Side-chain changes in a nanobody against a DUF3764 protein

The target is a DUF3764 domain-containing protein from Synechococcales.

Target sequence: MLLTEVVTLSISNNWDEWVQIFDSKETSELHDRYAMQVLFRGVSPKDPKQVVVIIQAPEGATEQFLRDNREYVESNGAVMDSVNTSIWIG

Starting nanobody, numbered sequentially along the chain: QVQLVESGGGMVQPGGSLRLSCAASGFDLSISYNSWVRRAPGKGPEWVSTISPDGDETNYADSVKGRFTISRDNAKNTLYLQMNSLKPEDTALYYCAAFNRKDNTFHWGQGTQVTVSS

Co-folded model of the target and the binder:
């Protein structure tokens, strides 16, 4: 029933700051409002400003989450023009 | 055992209304996020709407905002989707889902078919 989305983006802050907010209860509850389940989050060893998130969600949910919560994700350092999503099924 | 059973689907003309129901057993809907997801012919599952455990947060896909309303009756342990101003592009199999935090999984129903055609 769900798609797997591999999302890459650049951050303007650093991994420690970004991941603290990303792992927070507040962010987790926001994801729940859009039926999003985070399977993985990580940072590139080659570029500490590049992060990846792997999400299971129905189609459109992640896009709507980003549209509705743009200010929140930008305040946590997300560079929105850098967001790239690839969609996979298992 | 968790069971979610959708009902209320059918055939309607464009502009019509339907109310979908999702009756839950073996699980208290009010302790979780509950969602409607639809699958149109030849397409993957598309998120439609989610309601929060306390019921005060509702979120919608842009394609249905202003036309669809998600709600829940905690006494009946039943989730609803009121669908107004239906369009042919709303034709799909509609599933309800509930997030189970204990095992970090969504529970799904079997779906109910909505067909909107002239």

All structures and binding outcomes here are computer predictions, not measurements.

Step 1 is T50M, in the binder's CDR2 loop. Thr50 rests against the target's Arg33 and hydrogen-bonds to its backbone. The verdict on predicted binding is a large loss. The model finds no reliable placement for the variant, so there are no new contacts to read. Methionine is longer and has no hydroxyl, which probably suits a spot so near the target backbone poorly. The starting design remains the baseline, the best design so far.

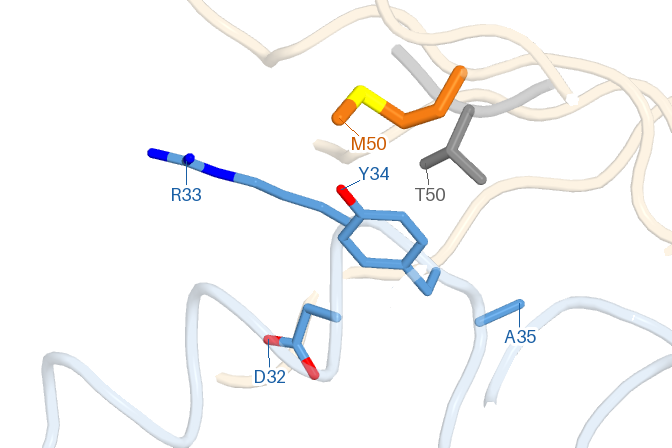
T50M beside target Asp32, Arg33, Tyr34 and Ala35, with the old side chain gray, the new one orange and target residues blue. In every panel, a dashed line is a polar contact in that particular model; only those that persist from model to model count as bonds in the text.

Step 2 is N104K, in CDR3, where Asn104 makes a backbone hydrogen bond to target Gln37. The consequence is stronger predicted binding, and N104K joins the baseline. Lys104 only grazes Gln37, but binder Asp62 now packs against target Gln64, and binder Phe106 against target Leu2. The benefit may come from a small resettling of the wider interface.

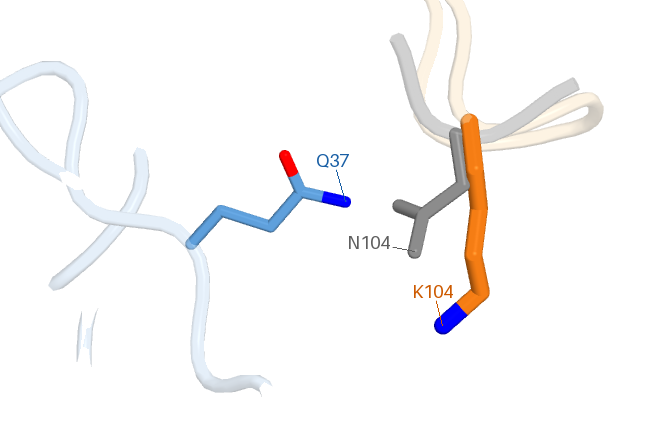
N104K beside target Gln37.

Step 3 is E57Q, in CDR2. Glu57 lies against target Arg33 and forms a salt bridge with it. With E57Q in place, modelled binding is about the same as for the baseline, and the change is not kept. Gln57 preserves the packing and makes a hydrogen bond to Arg33, suggesting that a neutral polar partner serves this arginine about as well as a charged one.

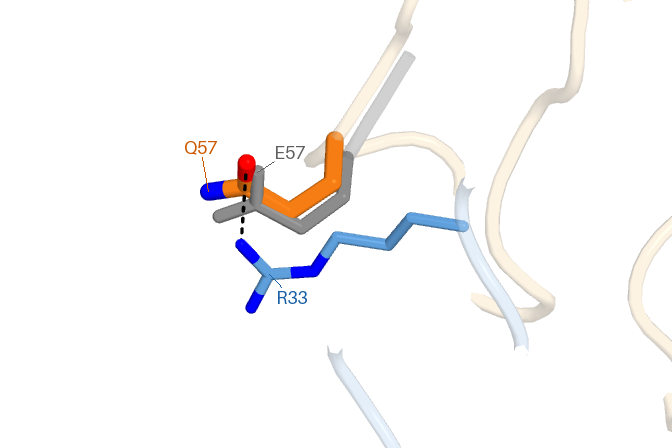
E57Q beside target Arg33.

Step 4 is R101T, in CDR3, where Arg101 forms a salt bridge with target Asp32. The variant shows a large loss of predicted affinity. Thr101 touches Asp32 but cannot pair with its charge, and binder Asn59 loses its packing against target Arg33. A short, neutral side chain seems a poor partner for this acidic spot on the target helix.

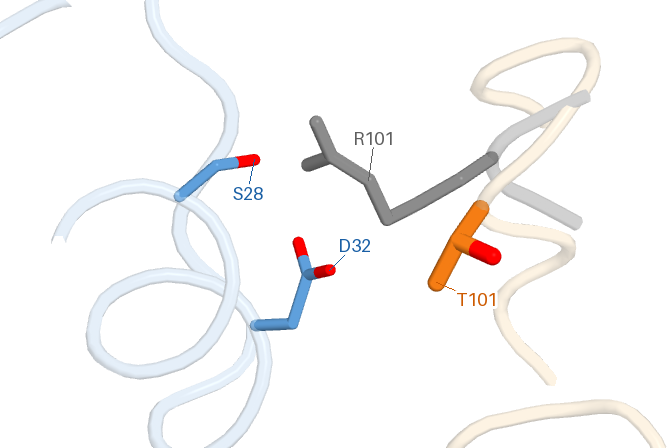
R101T with target Ser28 and Asp32.

Step 5 combines N59D and R101K. In CDR2, Asn59 touches target Arg33 and Tyr34 and hydrogen-bonds to the latter, while Arg101 pairs with target Asp32. Complex formation is predicted to suffer greatly, and no dependable bound structure emerges. Lysine keeps the positive charge, whereas aspartate adds a negative one and removes a hydrogen-bond donor. That makes N59D the likelier cause, although this step cannot separate the two.

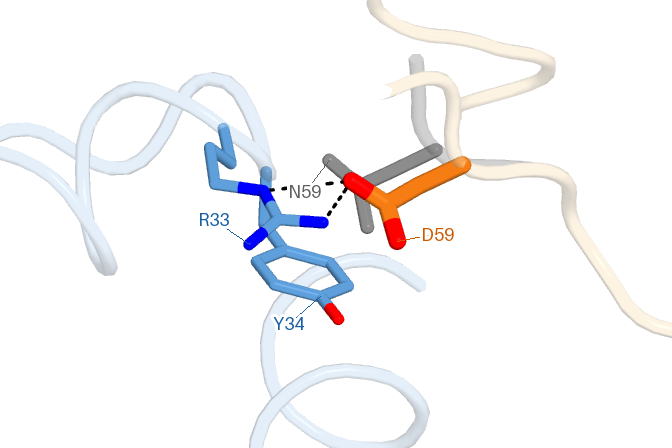
N59D with target Arg33 and Tyr34.

Step 6 pairs Y33M in CDR1 with F106I in CDR3. Binder Tyr33 lies against target Asp32 and Arg33, and Phe106 against target Leu2. The computed verdict is a large loss. Met33 retains only the Asp32 contact, and Ile106 touches target Gln37 instead of Leu2. Each change removes a broad aromatic face, and either could be responsible.

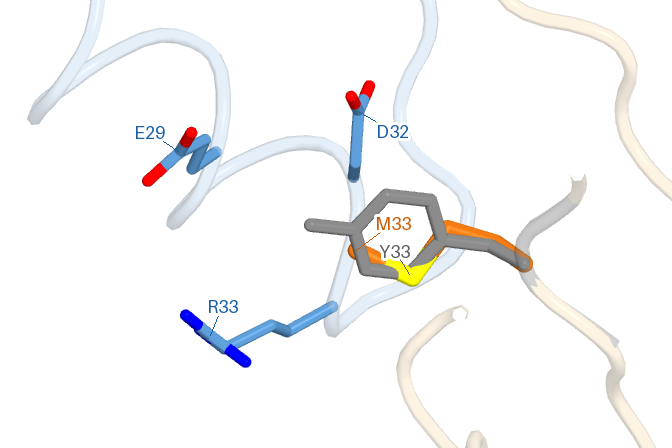
Y33M with target Glu29, Asp32 and Arg33.

Step 7 makes two CDR2 changes, T50W and N59Q. Thr50 hydrogen-bonds to the backbone of target Arg33, and Asn59 to the neighboring target Tyr34. The predicted consequence is greatly weakened binding, with no trustworthy model of the complex. Tryptophan adds considerable bulk and glutamine pushes the amide one carbon farther out, so either might disrupt these close polar contacts.

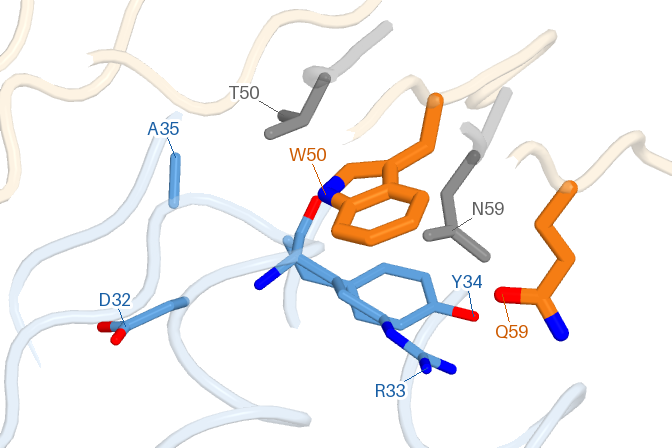
T50W and N59Q with target Asp32, Arg33, Tyr34 and Ala35.

Step 8 is S35F, in CDR1, where binder Ser35 only brushes target Ala35. With S35F in place, binding is expected to be weaker than for the baseline. Phe35 does pack against Ala35, but binder Asn59 and Asp62 lose their packing against target Arg33 and Gln64, respectively. The ring may win its own contact by nudging other parts of the interface apart.

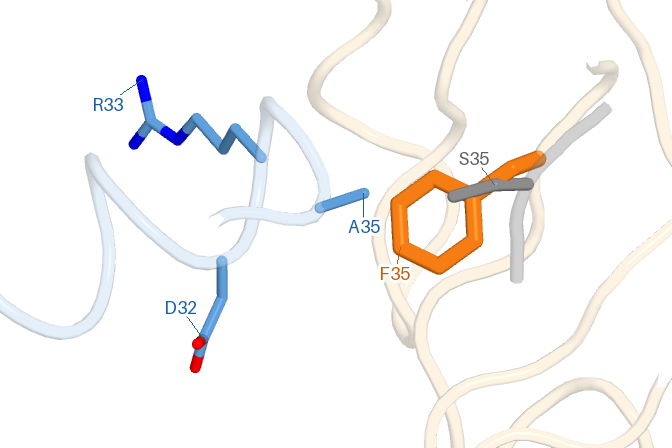
S35F with target Asp32, Arg33 and Ala35.

Step 9 is N59F, replacing the amide that sits against target Arg33 and hydrogen-bonds to target Tyr34. This variant's predicted affinity falls sharply, and its position on the target is uncertain. A phenyl ring might seem a natural neighbor for tyrosine, but it is larger than asparagine and cannot make that hydrogen bond. A need for a compact, neutral amide would fit steps 5 and 7 as well.

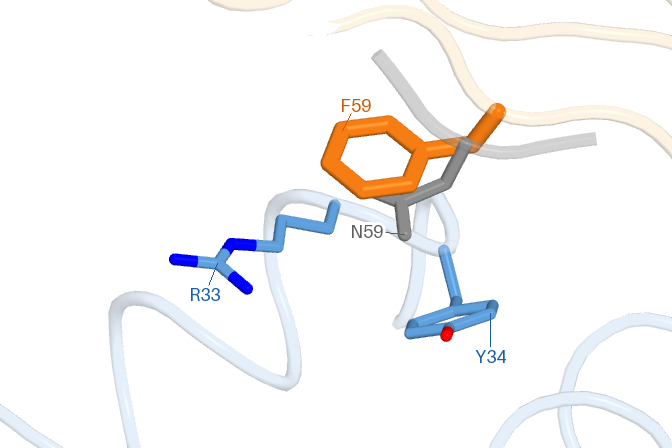
N59F with target Arg33 and Tyr34.

Step 10 is R101N, again changing the salt-bridge partner of target Asp32. The modelled effect on complex formation is a loss. Asn101 touches target Ser28 and hydrogen-bonds to Asp32 and the backbones of target Met36 and Val38, while binder Phe99 gains contact with target Ala35. However, binder Asn59 lets go of target Tyr34, and binder Asp62 stops packing against target Gln64. The new hydrogen bonds apparently do not repay the lost charge pair and the disturbance elsewhere.

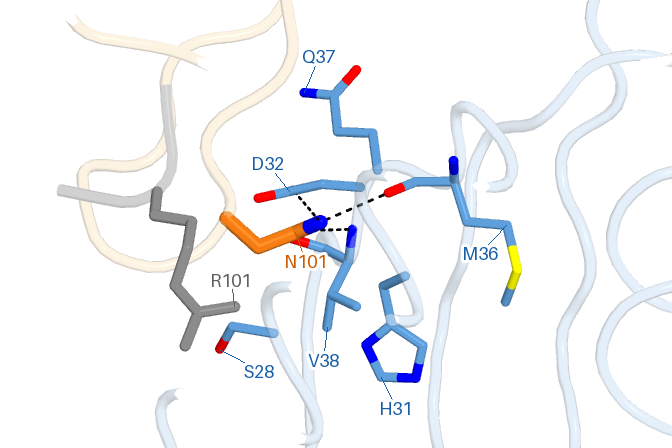
R101N, with the old binder laid onto the new pose, among target Ser28, His31, Asp32, Met36, Gln37 and Val38.

Step 11 is N100F, in CDR3, where Asn100 has no consistent contact with the target. The verdict is a gain in predicted binding, and N100F joins N104K in the baseline. Phe100 has no consistent contact either. Elsewhere, binder Pro45 now touches target Leu3, Arg101 hydrogen-bonds to target Ser28, and binder Asp62 is no longer close to the like charge of target Asp68. The ring may influence how the loop sits, but the contacts offer no direct explanation.

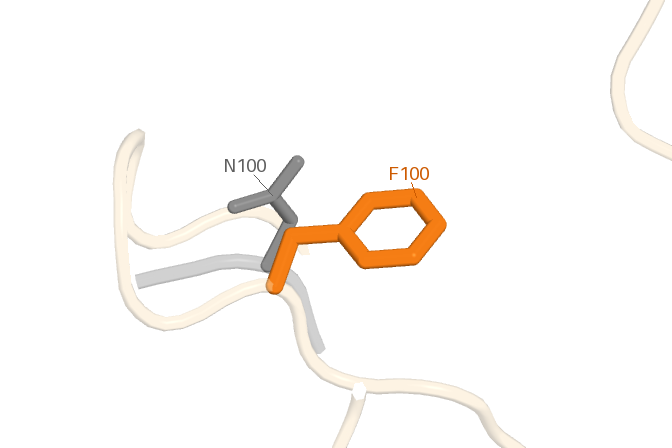
N100F, with no target residue close enough to be drawn.

Step 12 combines Y33L and T50M. Binder Tyr33 covers target Asp32 and Arg33, and Thr50 hydrogen-bonds to that arginine's backbone. The consequence is far weaker computed binding, and the model cannot settle on a bound arrangement. T50M did the same alone in step 1, so this result says little about leucine at position 33.

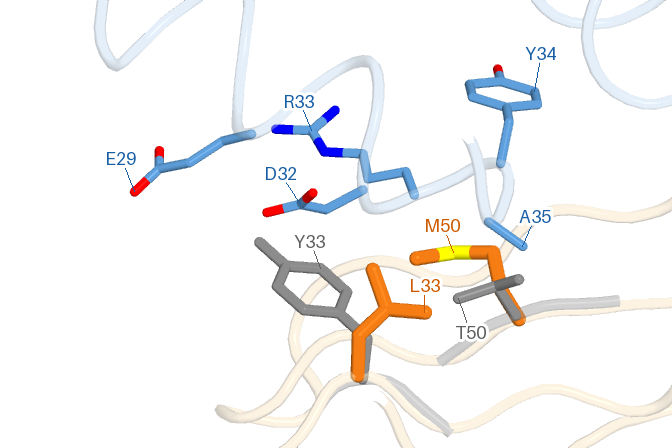
Y33L and T50M, with the variant laid onto the earlier design's pose, near target Glu29, Asp32, Arg33, Tyr34 and Ala35.

Step 13 pairs T58A in CDR2 with F99I in CDR3. Thr58 makes no lasting target contact, while Phe99 rests against target Asp32 and Gln37. With both in place, predicted binding is far weaker than for the baseline. Ala58 stays out of contact, Ile99 touches target Ala35 instead, and binder Pro45 loses target Leu3. Removing the ring is a plausible cause, but Thr58 could also matter by supporting the shape of CDR2.

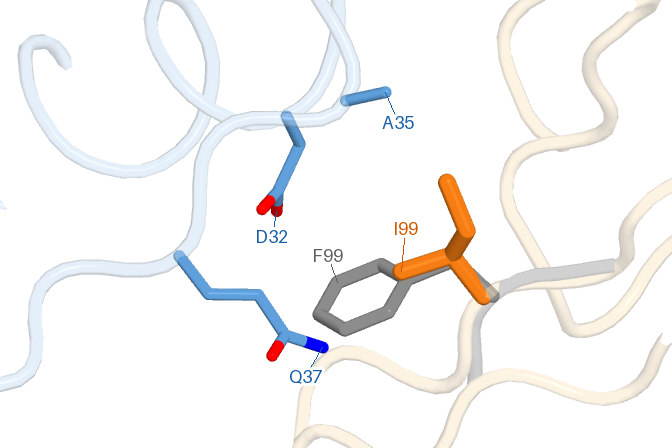
F99I with target Asp32, Ala35 and Gln37.

Step 14 is Y33Q, a single change to the binder ring that lies across target Asp32 and Arg33. The variant shows a steep drop in predicted affinity and yields no credible bound structure. Glutamine can form hydrogen bonds, as tyrosine can, but it lacks the flat, rigid surface that probably matters against this helix.

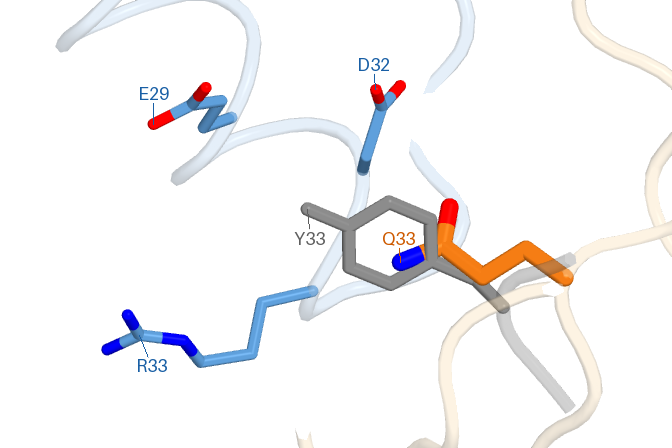
Y33Q with target Glu29, Asp32 and Arg33.

Step 15 is Y33W, putting a larger ring where Tyr33 meets target Asp32 and Arg33. For complex formation, the prediction is a large loss. Trp33 keeps both contacts, reaches target Glu29 and hydrogen-bonds to Asp32. Yet the contacts gained in step 11 disappear, and binder Asp62 again approaches target Asp68. The extra bulk may shift the binder, suggesting that tyrosine's size matters as well as its aromatic character.

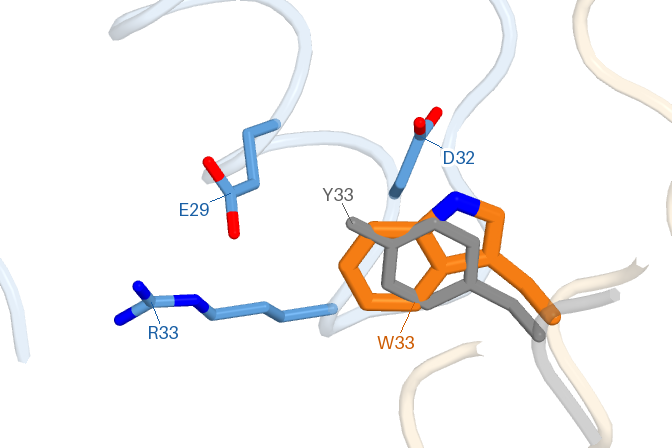
Y33W with target Glu29, Asp32 and Arg33.

Step 16 is R101W. In the baseline, Arg101 hydrogen-bonds to target Ser28 and pairs with target Asp32. The modelled verdict is a large loss, with no reliable geometry to inspect. A bulky, uncharged ring cannot form the salt bridge, which probably contributes here as it does with threonine and asparagine.

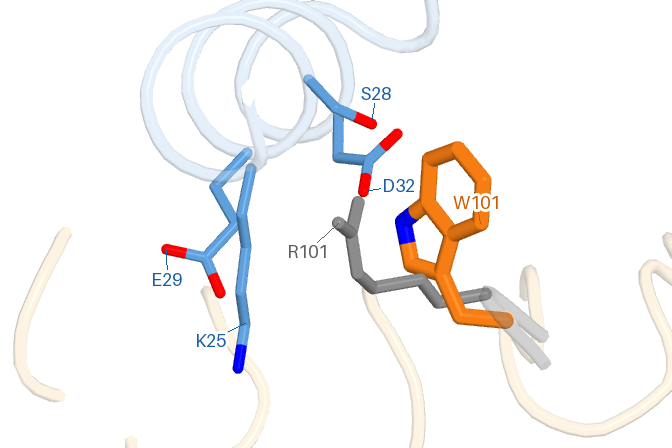
R101W, with the variant laid onto the earlier design's pose, near target Lys25, Ser28, Glu29 and Asp32.

Step 17 is F99R, placing a positive charge where Phe99 touches target Asp32 and Gln37. The expected consequence is weakened binding. Arg99 keeps the Gln37 contact and forms a salt bridge with Asp32, but binder Arg101 loses both its own bridge and its bond to target Ser28. Binder Pro45 also parts from target Leu3. The arginines appear to compete for one carboxylate, so the new bridge merely replaces the old.

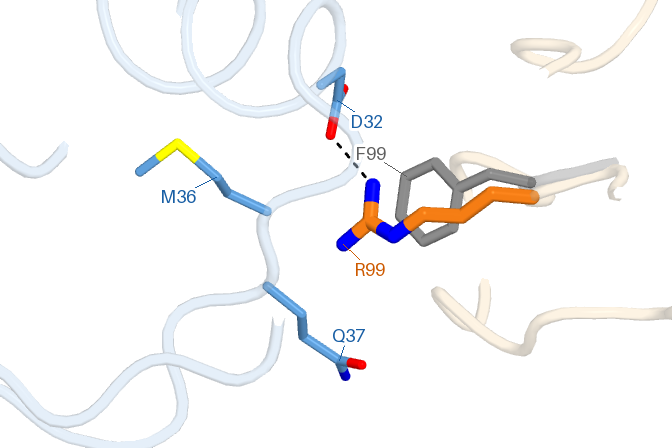
F99R with target Asp32, Met36 and Gln37.

Step 18 combines E57Q and R101K. Glu57 pairs with target Arg33, while Arg101 engages target Ser28 and Asp32. With both in place, predicted binding is stronger than for the baseline, and both are kept. Gln57 packs against Arg33 and hydrogen-bonds to it. Lys101 preserves the hydrogen bond and salt bridge and adds packing against Asp32, although binder Phe99 loses that contact and binder Asp62 again sits near target Asp68. E57Q was neutral on an earlier baseline, which hints that lysine fits better, but neither change is isolated here.

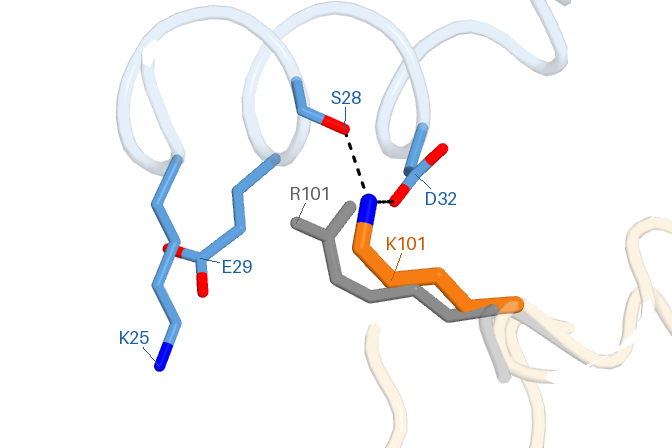
R101K with target Lys25, Ser28, Glu29 and Asp32.

The best design overall carries E57Q, N100F, R101K and N104K. It is predicted to bind far better than the start, and its interface is modelled with confidence.

Final sequence: QVQLVESGGGMVQPGGSLRLSCAASGFDLSISYNSWVRRAPGKGPEWVSTISPDGDQTNYADSVKGRFTISRDNAKNTLYLQMNSLKPEDTALYYCAAFFKKDKTFHWGQGTQVTVSS

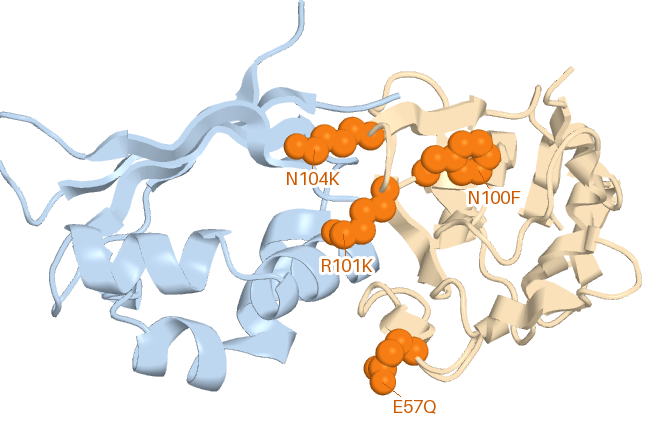
The final complex, with the target pale blue, the binder pale orange and side chains that differ from the start as orange spheres.

The predictions favor a binder that fits closely around target Asp32, Arg33 and Tyr34. At binder position 101, they prefer a long, positive side chain, lysine or arginine, to pair with Asp32. They favor tyrosine at 33, a small threonine at 50 and asparagine at 59 facing Tyr34, while 57 can meet Arg33 with either glutamate or glutamine. In CDR3, Phe100 and Lys104 are favored, probably indirectly. Phe99 and Phe106 are worth keeping, though the evidence for Phe106 comes only from a paired change.

Framework residues, untested here, carry the rest of the modelled interface. Binder Val37, Pro45, Trp47, Tyr95 and Trp108 provide nonpolar packing around the target's N-terminus and Pro58, while binder Asp62 and Lys65 pair with target Arg67 and Asp68.

The predictions argue against added bulk at binder positions 33, 35, 50 and 59, removing the ring at 33 or the charge at 101, and placing a rival positive charge at 99. They favor changes that keep the core contacts intact, since a new local contact often comes with losses elsewhere.